# Nanobody substitutions at the surface of a bacterial mutase

A lone tryptophan, set in a helix beside a strand, marked the modelled nanobody site on the target, bacterial N5-carboxyaminoimidazole ribonucleotide mutase. All structures were computed, and every outcome came from comparing predicted interfaces rather than from measurement.

Target sequence: MSEPTVGIIMGSDSDWPVMGEAAAALEEFDVPFEARVVSAHRMPHEMIEYGESAAARGIRVIIAGAGGAAHLPGMVASVTTLPVIGVPVPLKYLDGMDSLLSIVQMPAGVPVATVSIGGARNAGLLAVRMLASGDAELTEKMAKFQRELRDAARAKNDRLQRES

Starting nanobody sequence: EVQLVESGGGVVQPGGSLRLSCAASGFNVGTSGVYWYRQAAGIERELIASILSDGDIDYVDSVKGRFTISRDNSENTMYLQMNSLRAEDTGLYYCAAFPDTPGYGALFYWGQGTLVTVSS

The predicted pose of the binder on its target:
């Protein structure tokens, strides 16, 4: 069994439809991960234990998603040395602005790398980039991904030129 | 020990129906987030249906109106009723869950998968 190098955490199973897009991105790059529900407010001891033990367990990057009073990313960032990517999960009210502000407005000294509201796919891709800085094979996979994006954009432009 | 065991896969003609079952042990399906995924050859697994721990049900657009997720708490089993099957529904179907763990972290678990083949 592959040991996970990315930990995906969220406050509720209701966050999984959003956060699962990070898992999908990691799967595209064959990056092993684990996904876990860890409520910062209802399971504070488990949240602290997760953050403190993650590095020793081989986790290199934590992706943390939360909605509303979205304290999980900031709280786990305060108890780990690992990079934390924060995903603001949109809820019924405020379209995720409360989630975003709860994550991005971290005090000095406790950073969270925050992606867009609902931006879990980019959180997964960012985690791949963080891992790739020390991994030539993963760097090449990311470079290939970028070339495919460029090729798709060029094909769209070629169609536009033919129409003009 | 948490276990998820899928069954009910098989070969069916387009327009046909299948009912997939996922027998769970080690936790209660009635209080847990439960999910169905499918994986066609050469693509990543896709979440297609969910029942969240609060009871909310959701589907991906491609299966809305054709598939129904449900659970039977007395049998600790979740189901996927698949109607009006199409060739593009062919793939491995996985159940998954976040087991109910009040005051304890819940790890995401996968089943082993059951193969569904839709062919004329």

Residues were numbered sequentially along each chain, not by an antibody scheme. CDR1, CDR2 and CDR3 denote the binder's three variable loops.

## CDR3 along the target strand

The first trial made the substitution L107F in CDR3, where binder Leu107 rested against target Arg36. With this change, the binder was predicted to bind less readily than the starting design. No reliable pose emerged to explain why.

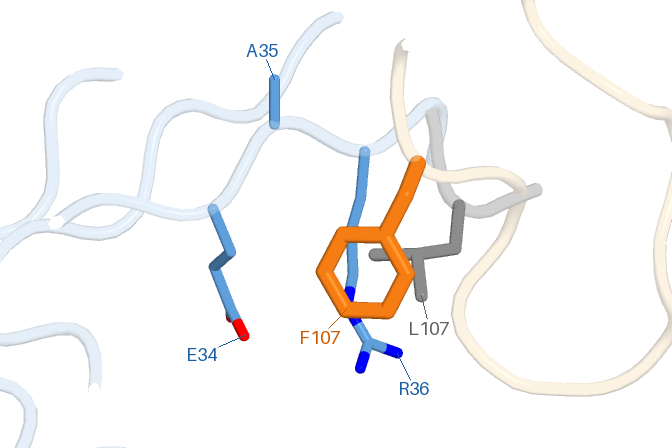
L107F beside target Glu34, Ala35 and Arg36, with the old side chain gray, the new one orange and target residues blue. Only one of the repeated predictions is pictured each time, with dashes for its possible hydrogen bonds; the text counts only contacts that most of the models share.

The next trial paired L107V with Y35S in CDR1, where Tyr35 hydrogen-bonded to the backbone of target Asp13 and lay against the tryptophan, Trp16. This variant was predicted to bind far worse than the start. Its placement was uncertain, and neither substitution could be blamed alone.

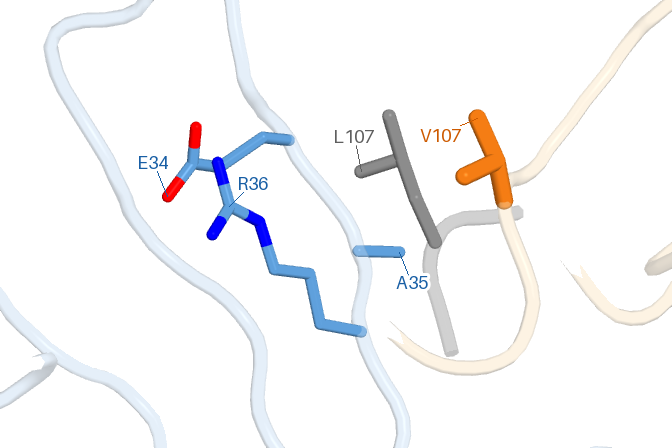
L107V with target Glu34, Ala35 and Arg36.

F108L replaced a CDR3 phenylalanine that touched target Trp16 and Ala35 and shared a backbone hydrogen bond with the latter. Carrying it, the binder formed a stronger predicted interaction and became the best design so far. Leucine kept those contacts, binder Tyr104 gained packing against target Arg36, Tyr50 and Arg57, and binder Glu44 no longer sat near the like charge of target Glu27. The smaller side chain may have let the loop settle more closely.

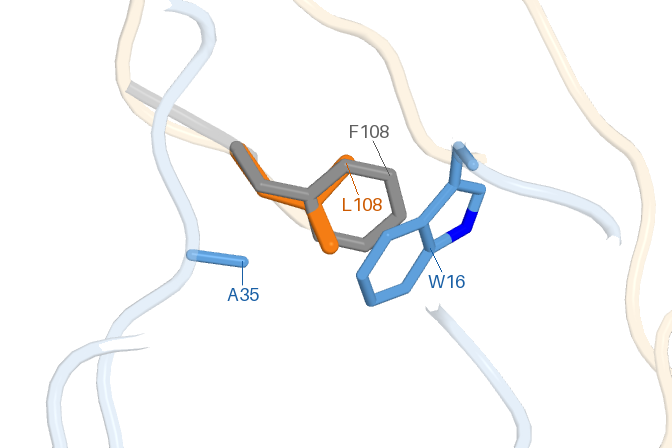
F108L with target Trp16 and Ala35.

G103N altered a CDR3 glycine that only grazed target Met43 and Glu46. The binder was expected to bind much as before, and the substitution was not kept. Asparagine merely brushed Glu46, while binder Tyr104 lost its recent packing at no evident cost.

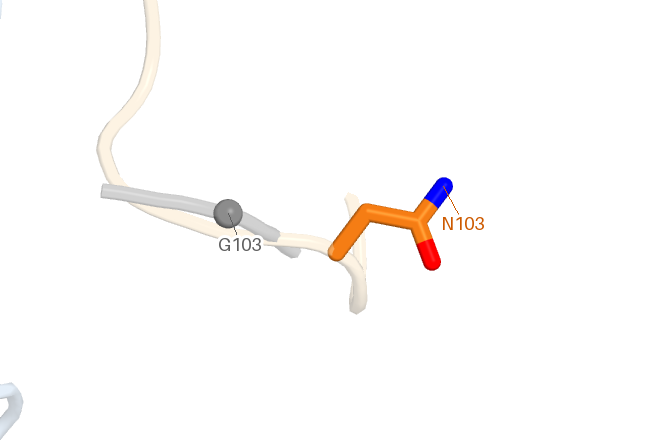
G103N, with the old binder laid onto the new pose and no target residue close enough to draw.

## Around target Asp13 and Tyr50

S53H and Y104F were tried together. In CDR2, binder Ser53 hydrogen-bonded to target Asp13 through backbone and side chain; in CDR3, Tyr104 lay against target Arg36, Glu46, Tyr50 and Arg57, hydrogen-bonding to the last. The variant was predicted to bind better, and both substitutions were carried forward.

His53 kept the bonds to Asp13 and added packing against it, while binder Gly33 and Leu52 also engaged that aspartate. Phe104 gave up the hydrogen bond to Arg57 but gained a backbone bond to Arg36 and contact with target Glu49. Either region could have supplied the gain.

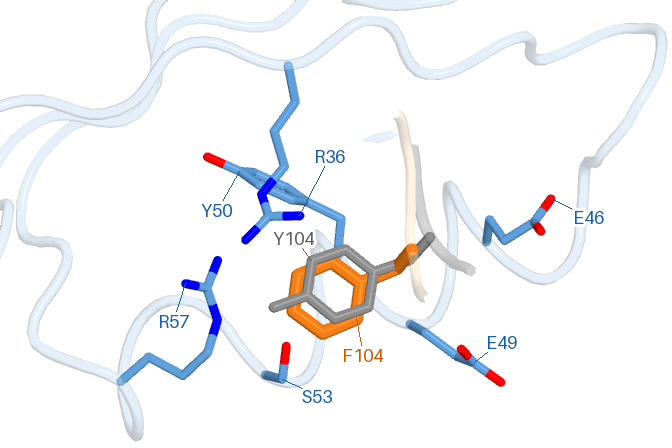
Y104F with target Arg36, Glu46, Glu49, Tyr50, Ser53 and Arg57.

F104Y returned the hydroxyl to the ring lying among target Arg36, Glu46, Glu49, Tyr50 and Arg57. The modelled interaction was weaker than that of the best design so far. Tyrosine lost the backbone bond to Arg36 and the packing with Glu46 and Arg57, suggesting that the ring seated better without a polar tip.

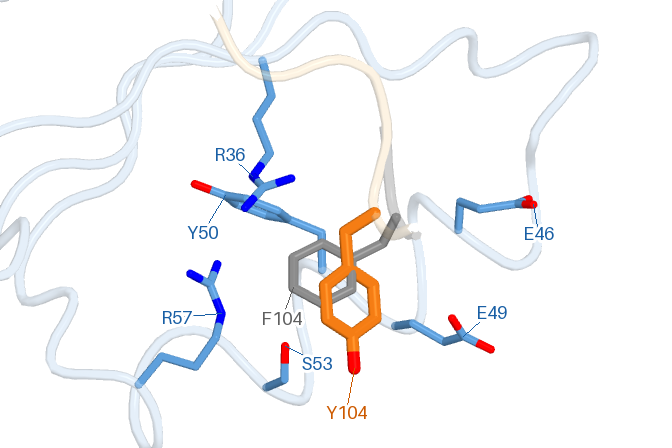
F104Y with target Arg36, Glu46, Glu49, Tyr50, Ser53 and Arg57.

H53P replaced the histidine bonded to target Asp13, and the accompanying G105K replaced a CDR3 glycine that skimmed target Arg36, Val37, Val38 and Glu46. So changed, the binder was predicted to bind far less readily. No dependable pose resulted. Proline lacks a backbone hydrogen to donate, and lysine would bring bulk and positive charge near Arg36, so either could have been responsible.

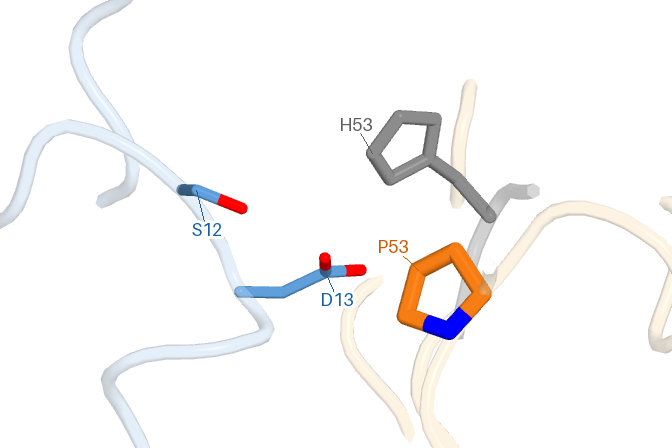
H53P with target Ser12 and Asp13.

## Around target Trp16 and Arg36

Y35M exchanged the CDR1 tyrosine that touched target Trp16 and bonded to the Asp13 backbone. The variant was predicted to bind far worse. Methionine still reached Trp16 but made no hydrogen bond, which suggested that nonpolar contact alone was insufficient here.

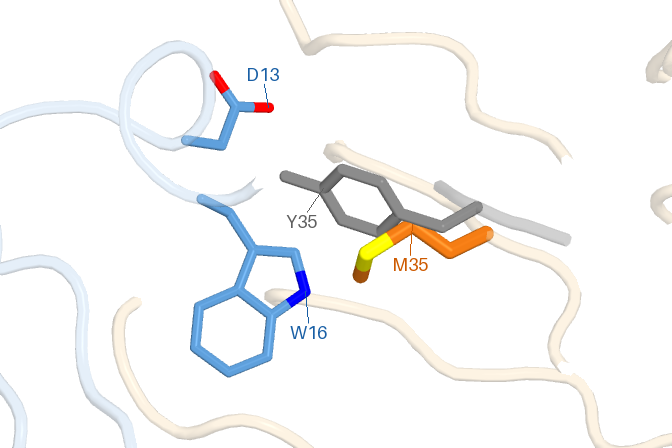
Y35M with target Asp13 and Trp16.

F98Y and F104W enlarged two CDR3 rings: Phe98 sat among target Met10, Trp16, Ala35, Arg36 and Val37, and Phe104 covered the patch around target Tyr50. Carrying both, the binder formed a far weaker computed interaction than the best design so far. The complex could not be placed with confidence, and the two effects could not be separated.

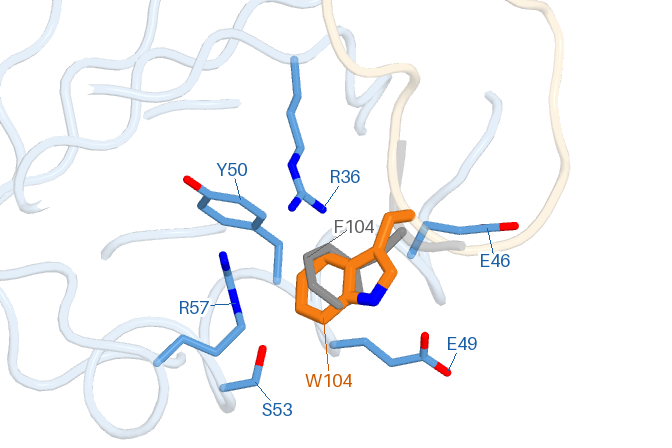
F104W with target Arg36, Glu46, Glu49, Tyr50, Ser53 and Arg57.

L107S shortened the binder leucine that now lay against target Glu34 and Arg36. With serine, the binder was expected to bind less readily. The new residue only grazed Ala35 and Arg36, and binder Phe104 lost its backbone bond. Serine was probably too small to cover the arginine's nonpolar stem.

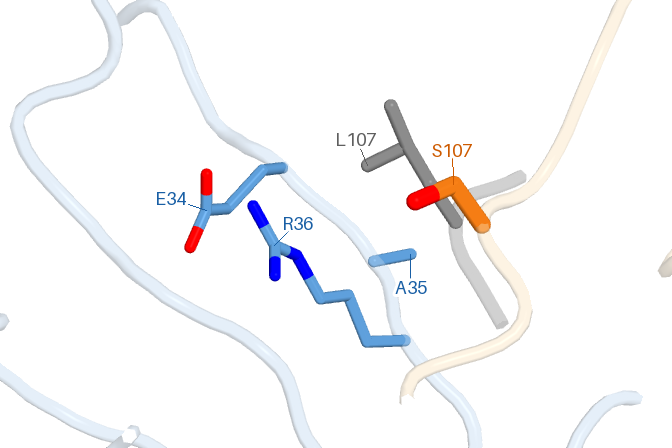
L107S with target Glu34, Ala35 and Arg36.

F98W changed only the ring nestled between target Met10, Trp16 and the strand. This variant was predicted to bind far worse. Without a trustworthy pose, crowding by the larger ring remained only a plausible explanation.

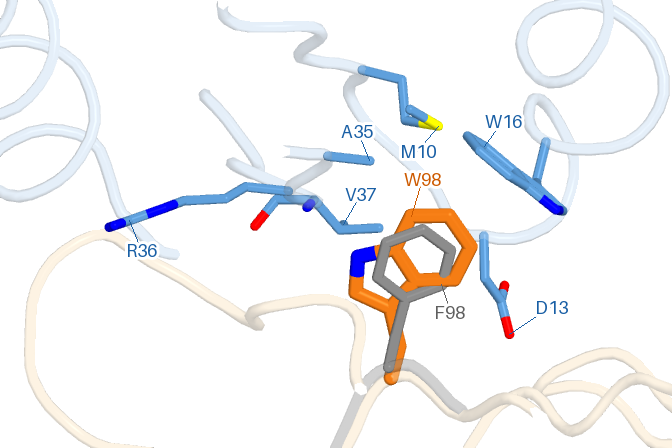
F98W with target Met10, Asp13, Trp16, Ala35, Arg36 and Val37.

L107I swapped the leucine on target Glu34 and Arg36 for its isomer. The modelled interaction was far weaker than that of the best design so far. Isoleucine retained Arg36 but lost Glu34. Branching next to the backbone may have fitted poorly, although this small contact change hardly explained so large a drop.

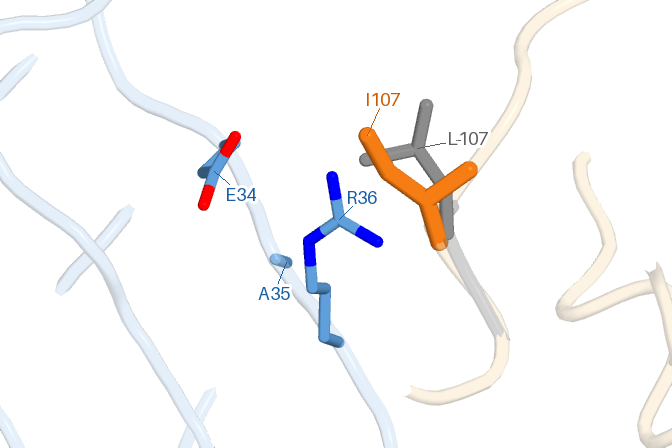
L107I with target Glu34, Ala35 and Arg36.

## The body of CDR3 and the neighbouring loops

P99A replaced a CDR3 proline that had no consistent contact with the target. With alanine, the binder was predicted to bind more readily, and it became the best design so far. Ala99 made no lasting contact either, so contacts did not explain the gain. Releasing proline's backbone constraint may have eased the loop's fit.

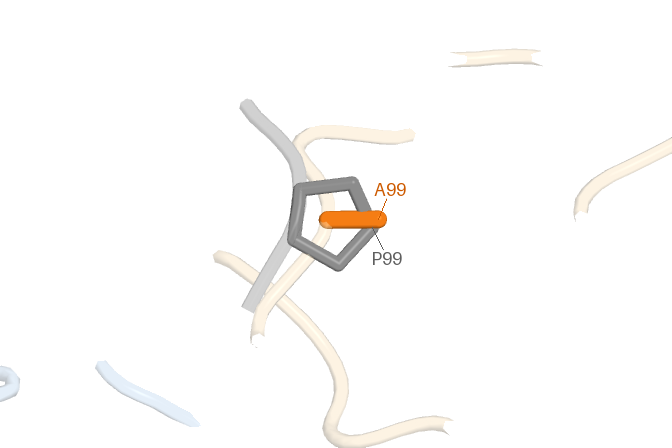
P99A, with no target residue close enough to draw.

F104D put an acid in place of the ring lying on target Arg36, Glu49, Tyr50 and Arg57. The variant was predicted to bind worse. Aspartate kept the backbone bond to Arg36 but lost the packing and formed no salt bridge. Despite its charges, this patch apparently favored a broad nonpolar face.

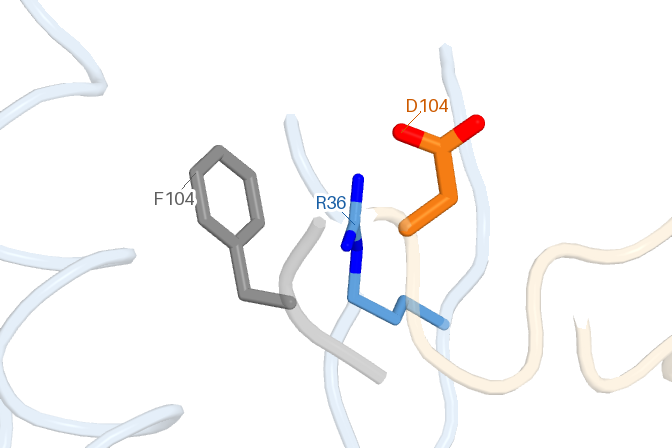
F104D with target Arg36, the old binder laid onto the new pose.

Y35N was combined with L52F. Binder Tyr35 engaged target Trp16 and the Asp13 backbone, while Leu52 in CDR2 touched target Asp13 and Ser14. The computed interaction was weaker than that of the best design so far. Phe52 additionally reached target Pro17, but Asn35 scarcely met Trp16, and binder positions 33 and 35 lost their bonds to Asp13. Those losses probably outweighed the added packing, though neither substitution was isolated.

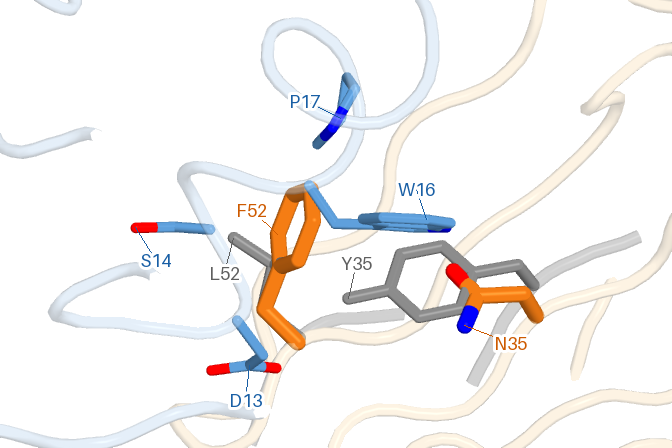
L52F and Y35N with target Asp13, Ser14, Trp16 and Pro17.

G105E added a side chain where the binder's glycine lightly touched target Arg36, Val37 and Glu46. The binder was then predicted to bind far less readily. Glutamate packed against Arg36 and formed a salt bridge with it, but binder Phe104 lost its backbone bond and its contacts with target Glu49 and Tyr50. The new charge pair seemed to come at the expense of the neighbouring ring.

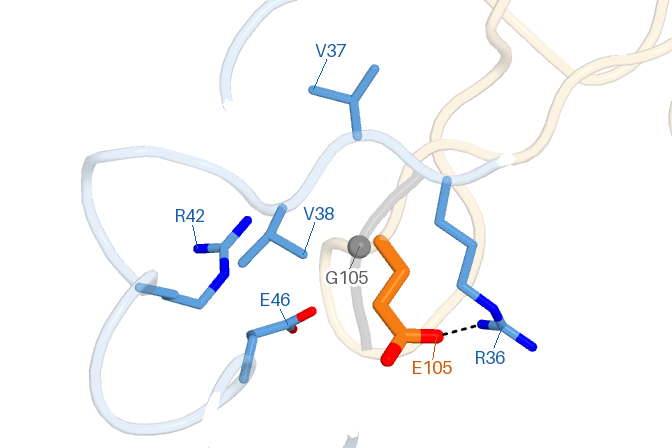
G105E with target Arg36, Val37, Val38, Arg42 and Glu46.

A106M lengthened a CDR3 residue whose backbone hydrogen-bonded to that of target Val37. The variant was predicted to bind about as well, and alanine was retained. The bond persisted, although binder Phe98 lost contact with target Ala35. This position probably contributed mainly through its backbone.

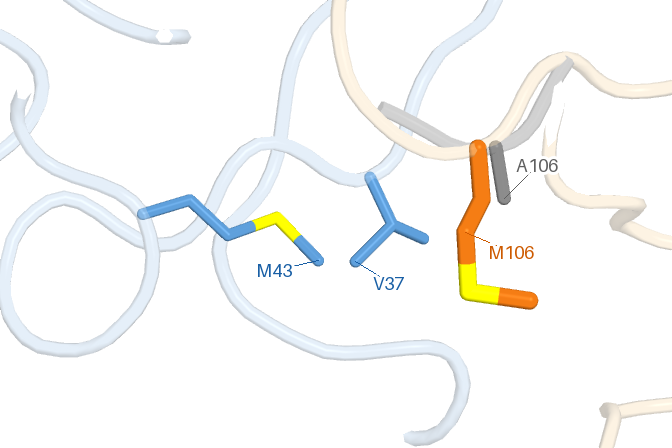
A106M with target Val37 and Met43.

H53S and L107I changed the binder residues lying against target Asp13 and Arg36, respectively. Carrying the pair, the binder formed a weaker predicted interaction than the best design so far. Serine preserved the hydrogen bonds, but neither it nor binder Leu52 packed against Asp13; Ile107 still met Arg36. Either substitution may have contributed, and the contacts did not explain why the drop was milder than with L107I alone in the earlier background.

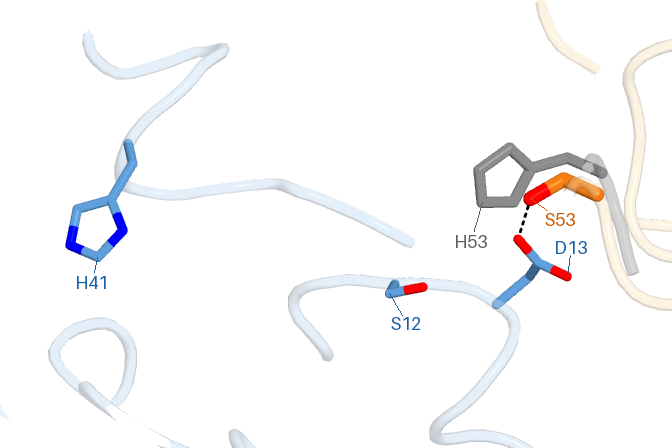
H53S with target Ser12, Asp13 and His41.

## The whole interface

The overall best design carried S53H, P99A, Y104F and F108L. It was predicted to bind far better than the start, and its interface was modelled with moderate confidence.

Final nanobody sequence: EVQLVESGGGVVQPGGSLRLSCAASGFNVGTSGVYWYRQAAGIERELIASILHDGDIDYVDSVKGRFTISRDNSENTMYLQMNSLRAEDTGLYYCAAFADTPGFGALLYWGQGTLVTVSS

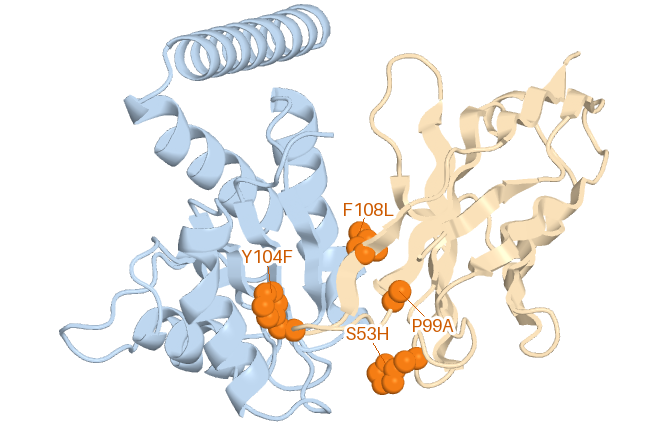
The final complex, with the target pale blue, the binder pale orange and side chains that differ from the start as orange spheres.

The predictions favored a binder that paired its backbone at positions 106 and 108 with target Val37 and Ala35, surrounded by closely fitted nonpolar side chains. These were Phe98 beside target Met10 and Trp16, Phe104 on the Tyr50 patch, Leu107 over Arg36, and leucine in preference to phenylalanine at 108. Around target Asp13, they favored binder Tyr35 for its hydrogen bond and contact with Trp16, and possibly His53, which was never changed alone. Alanine was preferred to proline at binder position 99, while 103 and 106 each tolerated the one substitution tried.

The predictions disfavored tryptophan at binder position 98, a hydroxyl or acid at 104, reshaping Leu107, and replacing Tyr35 or Gly105, even where a replacement gained a salt bridge.